# Side-chain swaps in a minibinder against Vibrio MshN

A tyrosine stands out on this helical face of MSHA biogenesis protein MshN, amid small residues, leucines and lysines. The target comes from an unclassified Vibrio and may be one domain of the protein. All structures and binding changes described here are computed, not measured.

Target sequence: MIVEQVELTPTQLADKAQSRAKKALDANDLASAINYYNDALRYTPRDSQVRQKLVALYYGKGEVRKAVDLLQKGIALSQDDMGLRIALTKLLLKEKQNTAALTPLVYLPSNPTVEYLSLRAVLAQKSAQDEMAQESYQKLVQLEPDNGRWWLGLGIQLERGFKLTQAAKVYQQALNKVGLSSQSQQFIRDRLALLSRLEEQTNAN

Starting binder, 77 residues: MSDEEIENQRKVKRLKKELKRLLKLYRKLKKEDPDSPETKKVKRQGEYVLIKIVFIKNPGGGLTEFLDDPFMDELSN

Here is the predicted structure of the unmutated complex.
Amino acid sequence: MIVEQVELTPTQLADKAQSRAKKALDANDLASAINYYNDALRYTPRDSQVRQKLVALYYGKGEVRKAVDLLQKGIALSQDDMGLRIALTKLLLKEKQNTAALTPLVYLPSNPTVEYLSLRAVLAQKSAQDEMAQESYQKLVQLEPDNGRWWLGLGIQLERGFKLTQAAKVYQQALNKVGLSSQSQQFIRDRLALLSRLEEQTNAN
Amino acid sequence: MSDEEIENQRKVKRLKKELKRLLKLYRKLKKEDPDSPETKKVKRQGEYVLIKIVFIKNPGGGLTEFLDDPFMDELSN
Repeated sequence: MIVEQVELTPTQLADKAQSRAKKALDANDLASAINYYNDALRYTPRDSQVRQKLVALYYGKGEVRKAVDLLQKGIALSQDDMGLRIALTKLLLKEKQNTAALTPLVYLPSNPTVEYLSLRAVLAQKSAQDEMAQESYQKLVQLEPDNGRWWLGLGIQLERGFKLTQAAKVYQQALNKVGLSSQSQQFIRDRLALLSRLEEQTNAN
Repeated sequence: MSDEEIENQRKVKRLKKELKRLLKLYRKLKKEDPDSPETKKVKRQGEYVLIKIVFIKNPGGGLTEFLDDPFMDELSN
């Protein structure tokens, strides 16, 4: 056999390896598929899509530490890759590591997506990271100003921070928006009634 | 529709049938003994079949789609 080869670019070599990986999966040859995806990632180490496919195979195989290590290496190579950070967060949540799941999202890249911010906001809120949650909801309101869920989240965070006048304004905005359940709308009305009574008590003093 | 798209639809259809069978078996085995080697084996088979479906349907990625799939909630107990 001639070992000599056509000179291919790294991208072309990665594409060939991916095609072989897909064929190995079709043939139920998981070990070969993993090897070929590793080859593809070796040629194009910053390819987020290849890395995520390899991570899925390791995770499905039960090799959770390897899956986490691969995502962390990808993040180290491409720190602004929101897809890798979201994937790591979701993997950690699936593994019930709720405290650790916020960590990949602490970093806030420029132009964060709605998906990144919404996950960051919810996890920060659950972890009592009030400033991070508020920051995330403020950016969400800017990106999707008609989405009542973001206004509701912001109102809750402002109320937790005792910014009650701002919270009331934000809650009123939320009621004028779309995407809120009847239960959420009733929650907002209840909070507004309470805040109105507190405002009357303050003004009476 | 391309020949590749038609073949992918056929693959997904076969894989969905297999996943349904594995889920039915998993539910039965889990009820009997959730920690048995047989229950764990069927769980992994189901996850592997789901991965293949997700990769065909999401050629540009697939990891978060796999993690978010409702069948993962059923498989992950």

The binder's Leu67 lies against that tyrosine, the target's Tyr59. Its second helix covers the target surface around Leu25 and Leu30, a loop follows the target's Lys53, and acidic residues on its third and fourth helices pair with the target's Lys90 and Lys94. Each trial modifies the running best, initially the starting binder.

## The Tyr59 and Lys94 surface

In trial 1, the L67F mutant has diminished predicted binding. Like leucine, the ring at this third-helix position contacts the target's Tyr59, Lys90 and Leu91 and keeps a backbone hydrogen bond to Lys94. The binder's Gly61, however, loses its backbone bond to the target's Lys53. The extra bulk may unsettle the fit.

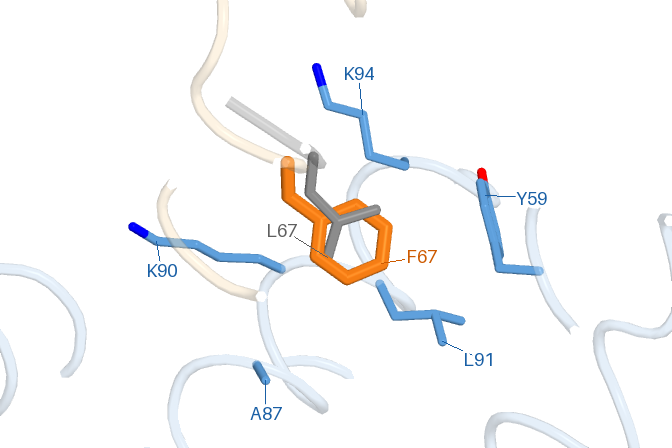
L67F, with the old side chain gray, the new one orange, and target residues including Tyr59, Lys90 and Leu91 blue. The close-ups each come from a single predicted structure, whose polar contacts are dashed; some don't hold up in repeat predictions, and the text doesn't count them.

Trial 2 flags L67I for a predicted loss of affinity. Isoleucine leans on the target's Lys94 but leaves Tyr59, and the binder's Gly61 bond again disappears. Since the isomers are equal in size, shape seems to matter here.

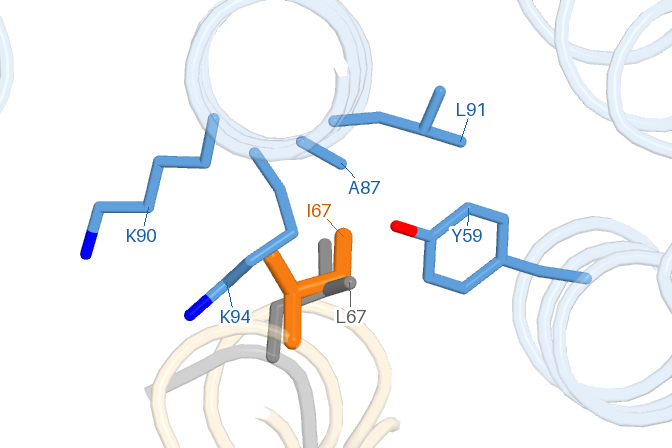
L67I beside target Tyr59, Lys90, Leu91 and Lys94.

In trial 3, S76Y reduces computed binding. On the binder's fourth helix, serine grazes the target's Lys94, while tyrosine only brushes Tyr59. The same Gly61 bond is lost, so that effect is not specific to position 67.

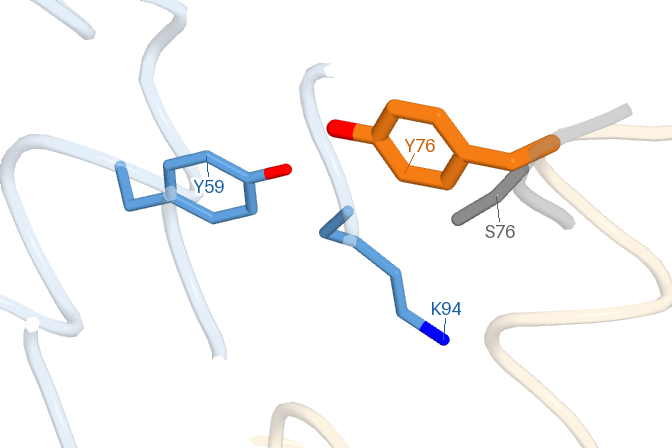
S76Y with target Tyr59 and Lys94.

## The Leu30 patch and the Lys90 flank

Trial 4 changes the second helix by Y48I, and a large predicted enhancement follows. Tyrosine lay across the target's Leu25, Asn28 and Leu30, whereas isoleucine sits against Leu30 and Gly60. The binder's Arg44 now reaches the target's Gly62, and its Ile51 reaches Ala56. A compact hydrophobic group probably lets the helix settle closer. Y48I is carried forward.

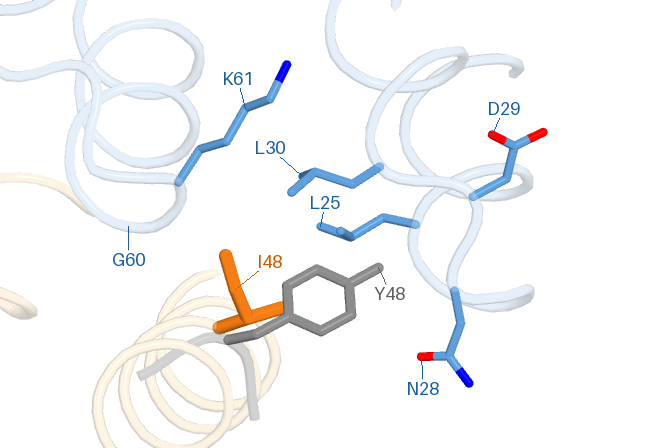
Y48I among target Leu25, Asn28, Leu30 and Gly60.

The binder carrying D68S, in trial 5, is predicted to underperform the running best. Aspartate on the third helix rests against the target's Lys90 and forms a salt bridge with it. Serine offers only a neutral hydrogen bond, apparently a poor substitute for charge pairing.

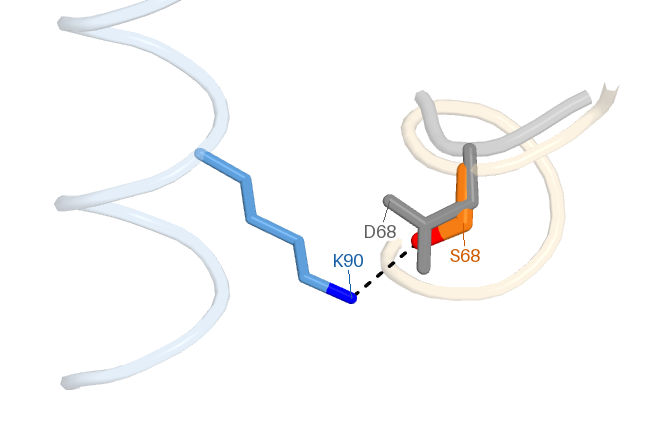
D68S facing target Lys90.

In trial 6, the E47A/L67R mutant shows greatly diminished predicted binding. Binder position 47 has little contact with the target either way. Arginine gives up leucine's close fit against the target's Lys90 and Leu91, the binder shifts, and its Lys11 loses a salt bridge to the target's Asp26. A positive charge among lysines is a plausible cause, although the swaps are not separated.

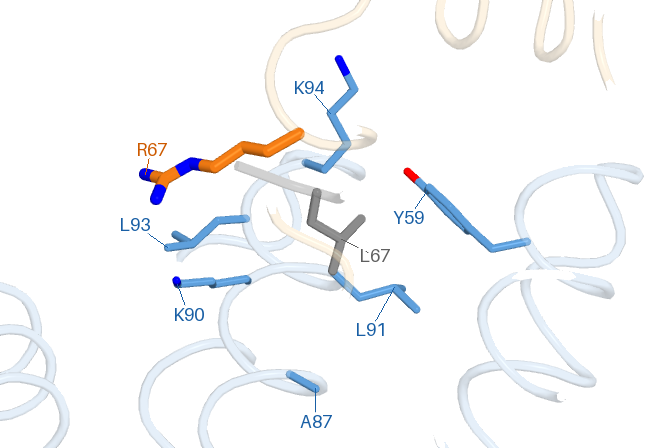
L67R near target Lys90, Leu91, Leu93 and Lys94.

## The face from Leu25 to Gly60

Trial 7 flags I48M/F55A for a large predicted loss of affinity. Methionine moves from the target's Leu30 and Gly60 to Asn28. Further along the second helix, phenylalanine covered the target's Leu25, Lys53, Ala56 and Leu57, while alanine makes only a backbone hydrogen bond to Lys53. Both swaps surrender hydrophobic contact, so neither can be blamed alone.

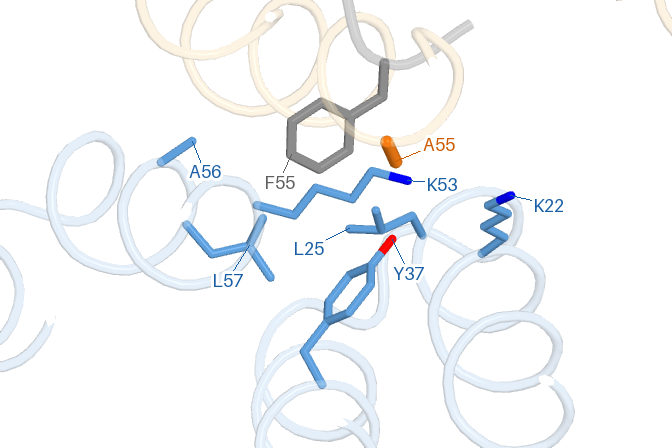
F55A with target Leu25, Lys53, Ala56 and Leu57.

In trial 8, I48F lowers computed binding. The ring returns to the target's Leu25, Asn28 and Leu30, as tyrosine did, and the contacts gained by the binder's Arg44 and Ile51 vanish. This suggests that the ring, more than tyrosine's hydroxyl, was the obstacle.

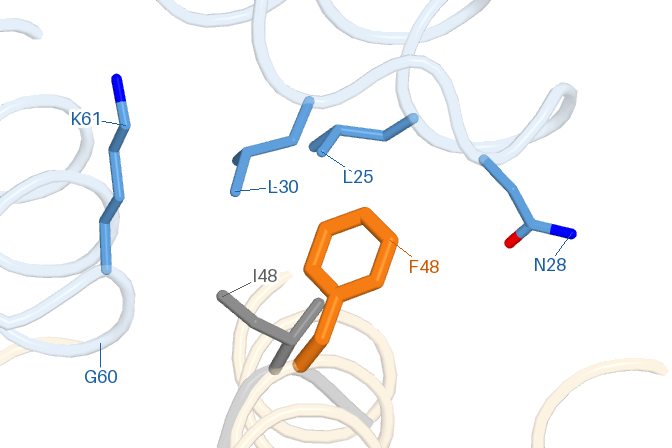
I48F against target Leu25, Asn28 and Leu30.

Trial 9 introduces K52S, and predicted binding is impaired. This second-helix lysine lies along the target's Leu25 and hydrogen-bonds to its backbone and to Asn28. Serine, which hardly reaches Leu25, seems too short for either role.

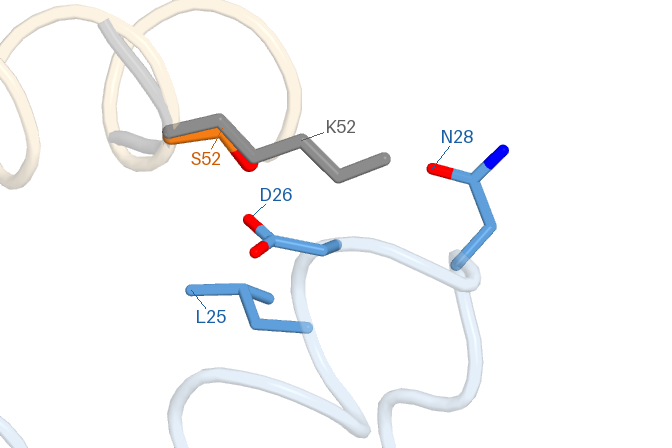
K52S near target Leu25, Asp26 and Asn28.

With E47Y, in trial 10, the binder is predicted to outperform the running best. Glutamate only skims the target's Tyr59 and Gly60, while tyrosine rests on Gly60, though the binder's Arg44 leaves the target's Gly62. Glycine exposes backbone that a neutral side chain may cover more comfortably than a charged one. E47Y is kept.

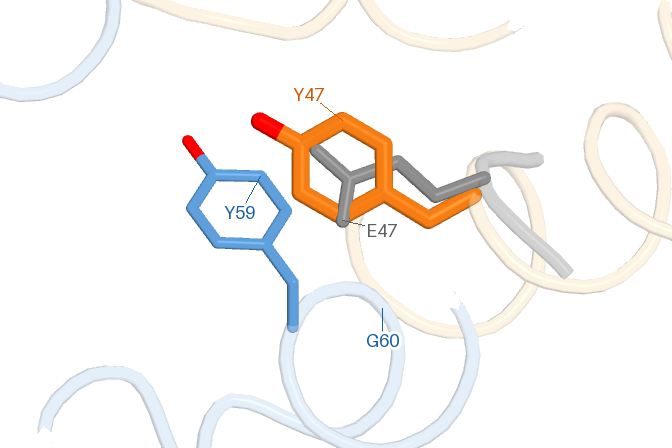
E47Y beside target Tyr59 and Gly60.

## The Gln52 groove and the Gly60 rim

In trial 11, the G61A/L63I mutant has enhanced predicted binding. Alanine in the binder's loop makes a backbone hydrogen bond to the target's Lys53, which glycine was by now only grazing. On the third helix, isoleucine keeps the target's Gln52, Val55 and Ala56, trades Leu71 and Ala87 for Tyr59, and adds a backbone-to-backbone bond with Gln52. The binder's Thr64 also bonds to that glutamine. Both swaps are carried forward, though this trial cannot divide the credit.

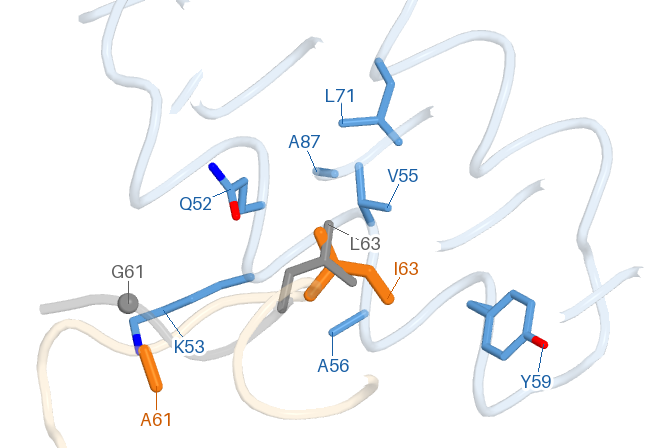
G61A/L63I with target Gln52, Lys53, Val55, Ala56 and Tyr59.

Trial 12 flags Y47N as making little difference to predicted affinity. Asparagine still covers the target's Gly60 and adds a hydrogen bond to its backbone, so a ring appears unnecessary. The running best retains tyrosine.

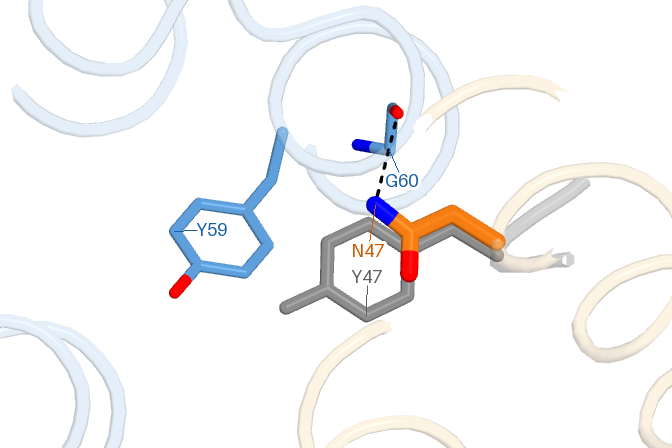
Y47N beside target Tyr59 and Gly60.

In trial 13, R44Q/I63W reduces computed binding. Glutamine keeps arginine's contact with the target's Lys61 and bonds to its backbone. Tryptophan keeps isoleucine's partners and extends to the target's Ala87 and Leu91. However, the binder's Phe55 leaves the target's Ala56, and its Thr64 loses Gln52 and Lys90. Crowding by tryptophan is possible, but neither swap is tested alone.

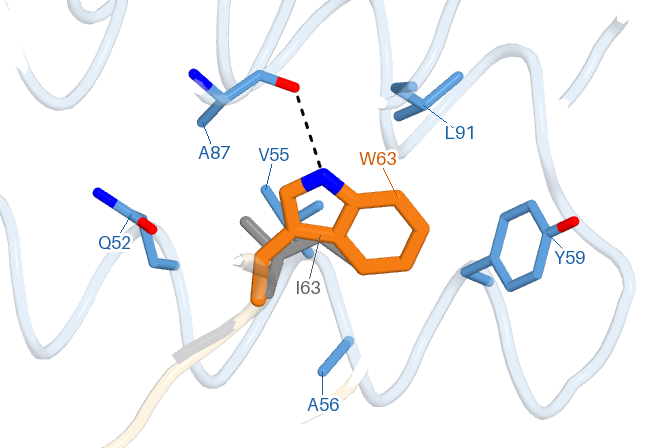
I63W among target Gln52, Val55, Ala56, Tyr59, Ala87 and Leu91.

Trial 14 changes the binder by Y47M/I63L, with essentially no net effect on predicted binding. Methionine covers the target's Gly60 as tyrosine did. Leucine exchanges the target's Tyr59 for Ala87 and Leu91 while keeping a backbone bond to Gln52. Neither swap is adopted.

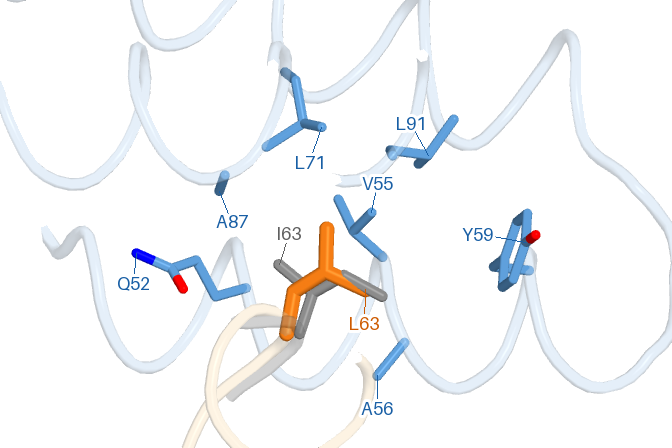
I63L from the paired swap, with target Gln52, Tyr59, Ala87 and Leu91.

The binder carrying I63L alone, in trial 15, is predicted to roughly match the running best. Leucine makes the same exchange of contacts, and isoleucine is retained. Because undoing L63I changes so little, the gain in trial 11 probably owes more to G61A, perhaps through a less flexible loop.

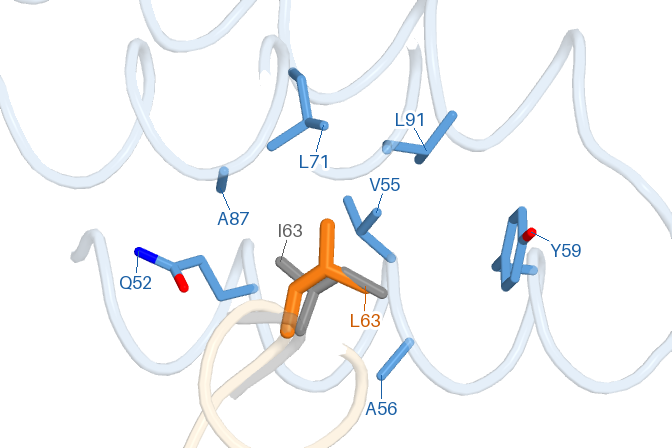
I63L alone, with target Gln52, Val55, Ala56, Ala87 and Leu91.

## Around Lys94 and Lys61

In trial 16, the M72S mutant has diminished predicted binding. Methionine on the fourth helix lies against the target's Lys94, and serine replaces that contact with a hydrogen bond. Covering the lysine's hydrocarbon stem may be worth more than an exposed polar bond.

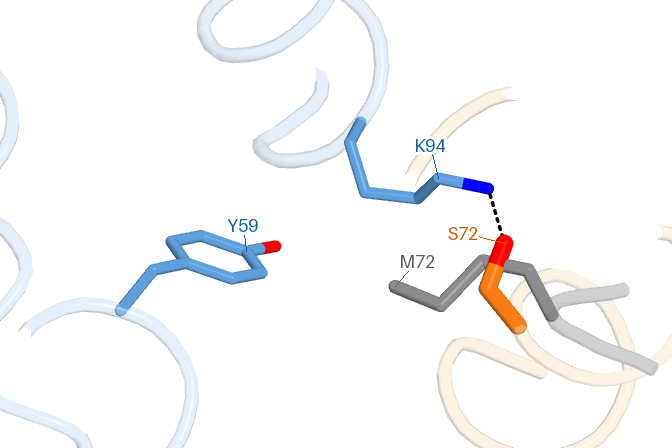
M72S with target Tyr59 and Lys94.

Trial 17 flags L67F, now in the updated binder, for a large predicted loss of affinity. The ring still meets the target's Tyr59, Lys90 and Leu91, but holds Lys94 only through a backbone bond. The binder's Pro59 and Ala61 lose their backbone bonds to the target's Lys53, and its Ile48 leaves Gly60. As in trial 1, the bulk seems to disturb distant contacts.

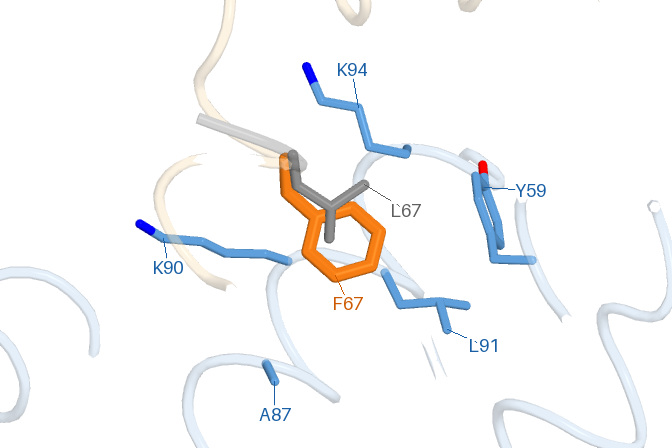
L67F in the updated binder, with target Tyr59, Lys90, Leu91 and Lys94.

In trial 18, R44E leaves computed binding about as it was. Both second-helix side chains rest against the target's Lys61, and glutamate forms no salt bridge there. The binder's Asp73 loses its bridge to the target's Lys94, without an evident net cost. Arginine is retained.

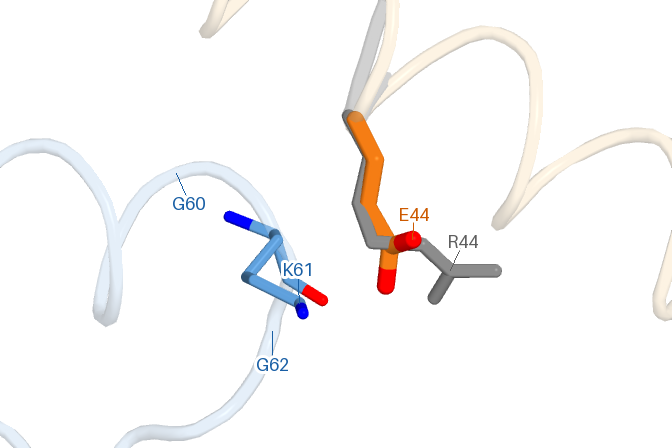
R44E near target Gly60, Lys61 and Gly62.

## The whole interface

The best design comes from trial 11 and combines E47Y, Y48I, G61A and L63I. It is predicted to bind far better than the starting binder, with a confidently modelled interface.

Final sequence: MSDEEIENQRKVKRLKKELKRLLKLYRKLKKEDPDSPETKKVKRQGYIVLIKIVFIKNPGAGITEFLDDPFMDELSN

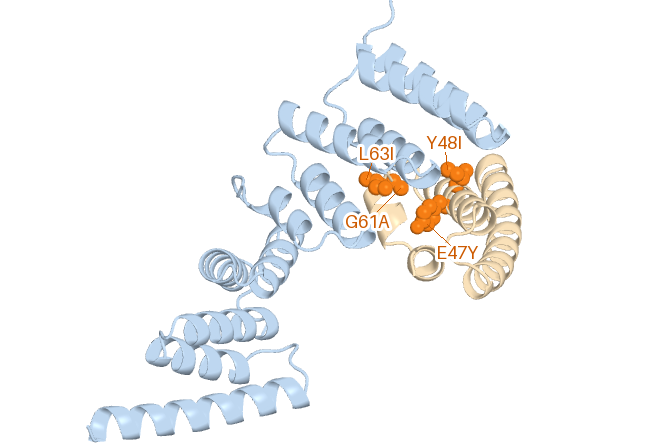
The final complex, with the target pale blue, the binder pale orange and the changed side chains as orange spheres.

The predictions favor compact hydrophobic side chains at the center: isoleucine at binder position 48 against the target's Leu30 and Gly60, isoleucine or leucine at 63 over Val55 and Ala56, and leucine at 67 between Tyr59 and Leu91. The binder's Phe55 covers the target's Leu25 and Ala56, though its contribution is not isolated. Alanine appears to suit binder position 61, where the loop's backbone meets the target's Lys53.

At the edges, they favor the binder's Lys52 reaching the target's Asn28, Asp68 pairing with Lys90, and Met72 covering Lys94. Binder position 47 accepts neutral tyrosine, asparagine or probably methionine, while 44 tolerates either charge.

They disfavor aromatic rings at binder positions 48 and 67, isoleucine at 67, tyrosine at 76, and shortening 52, 68 or 72 to serine. Arginine at 67, tryptophan at 63 and alanine at 55 also look best avoided, on the weaker evidence of paired swaps.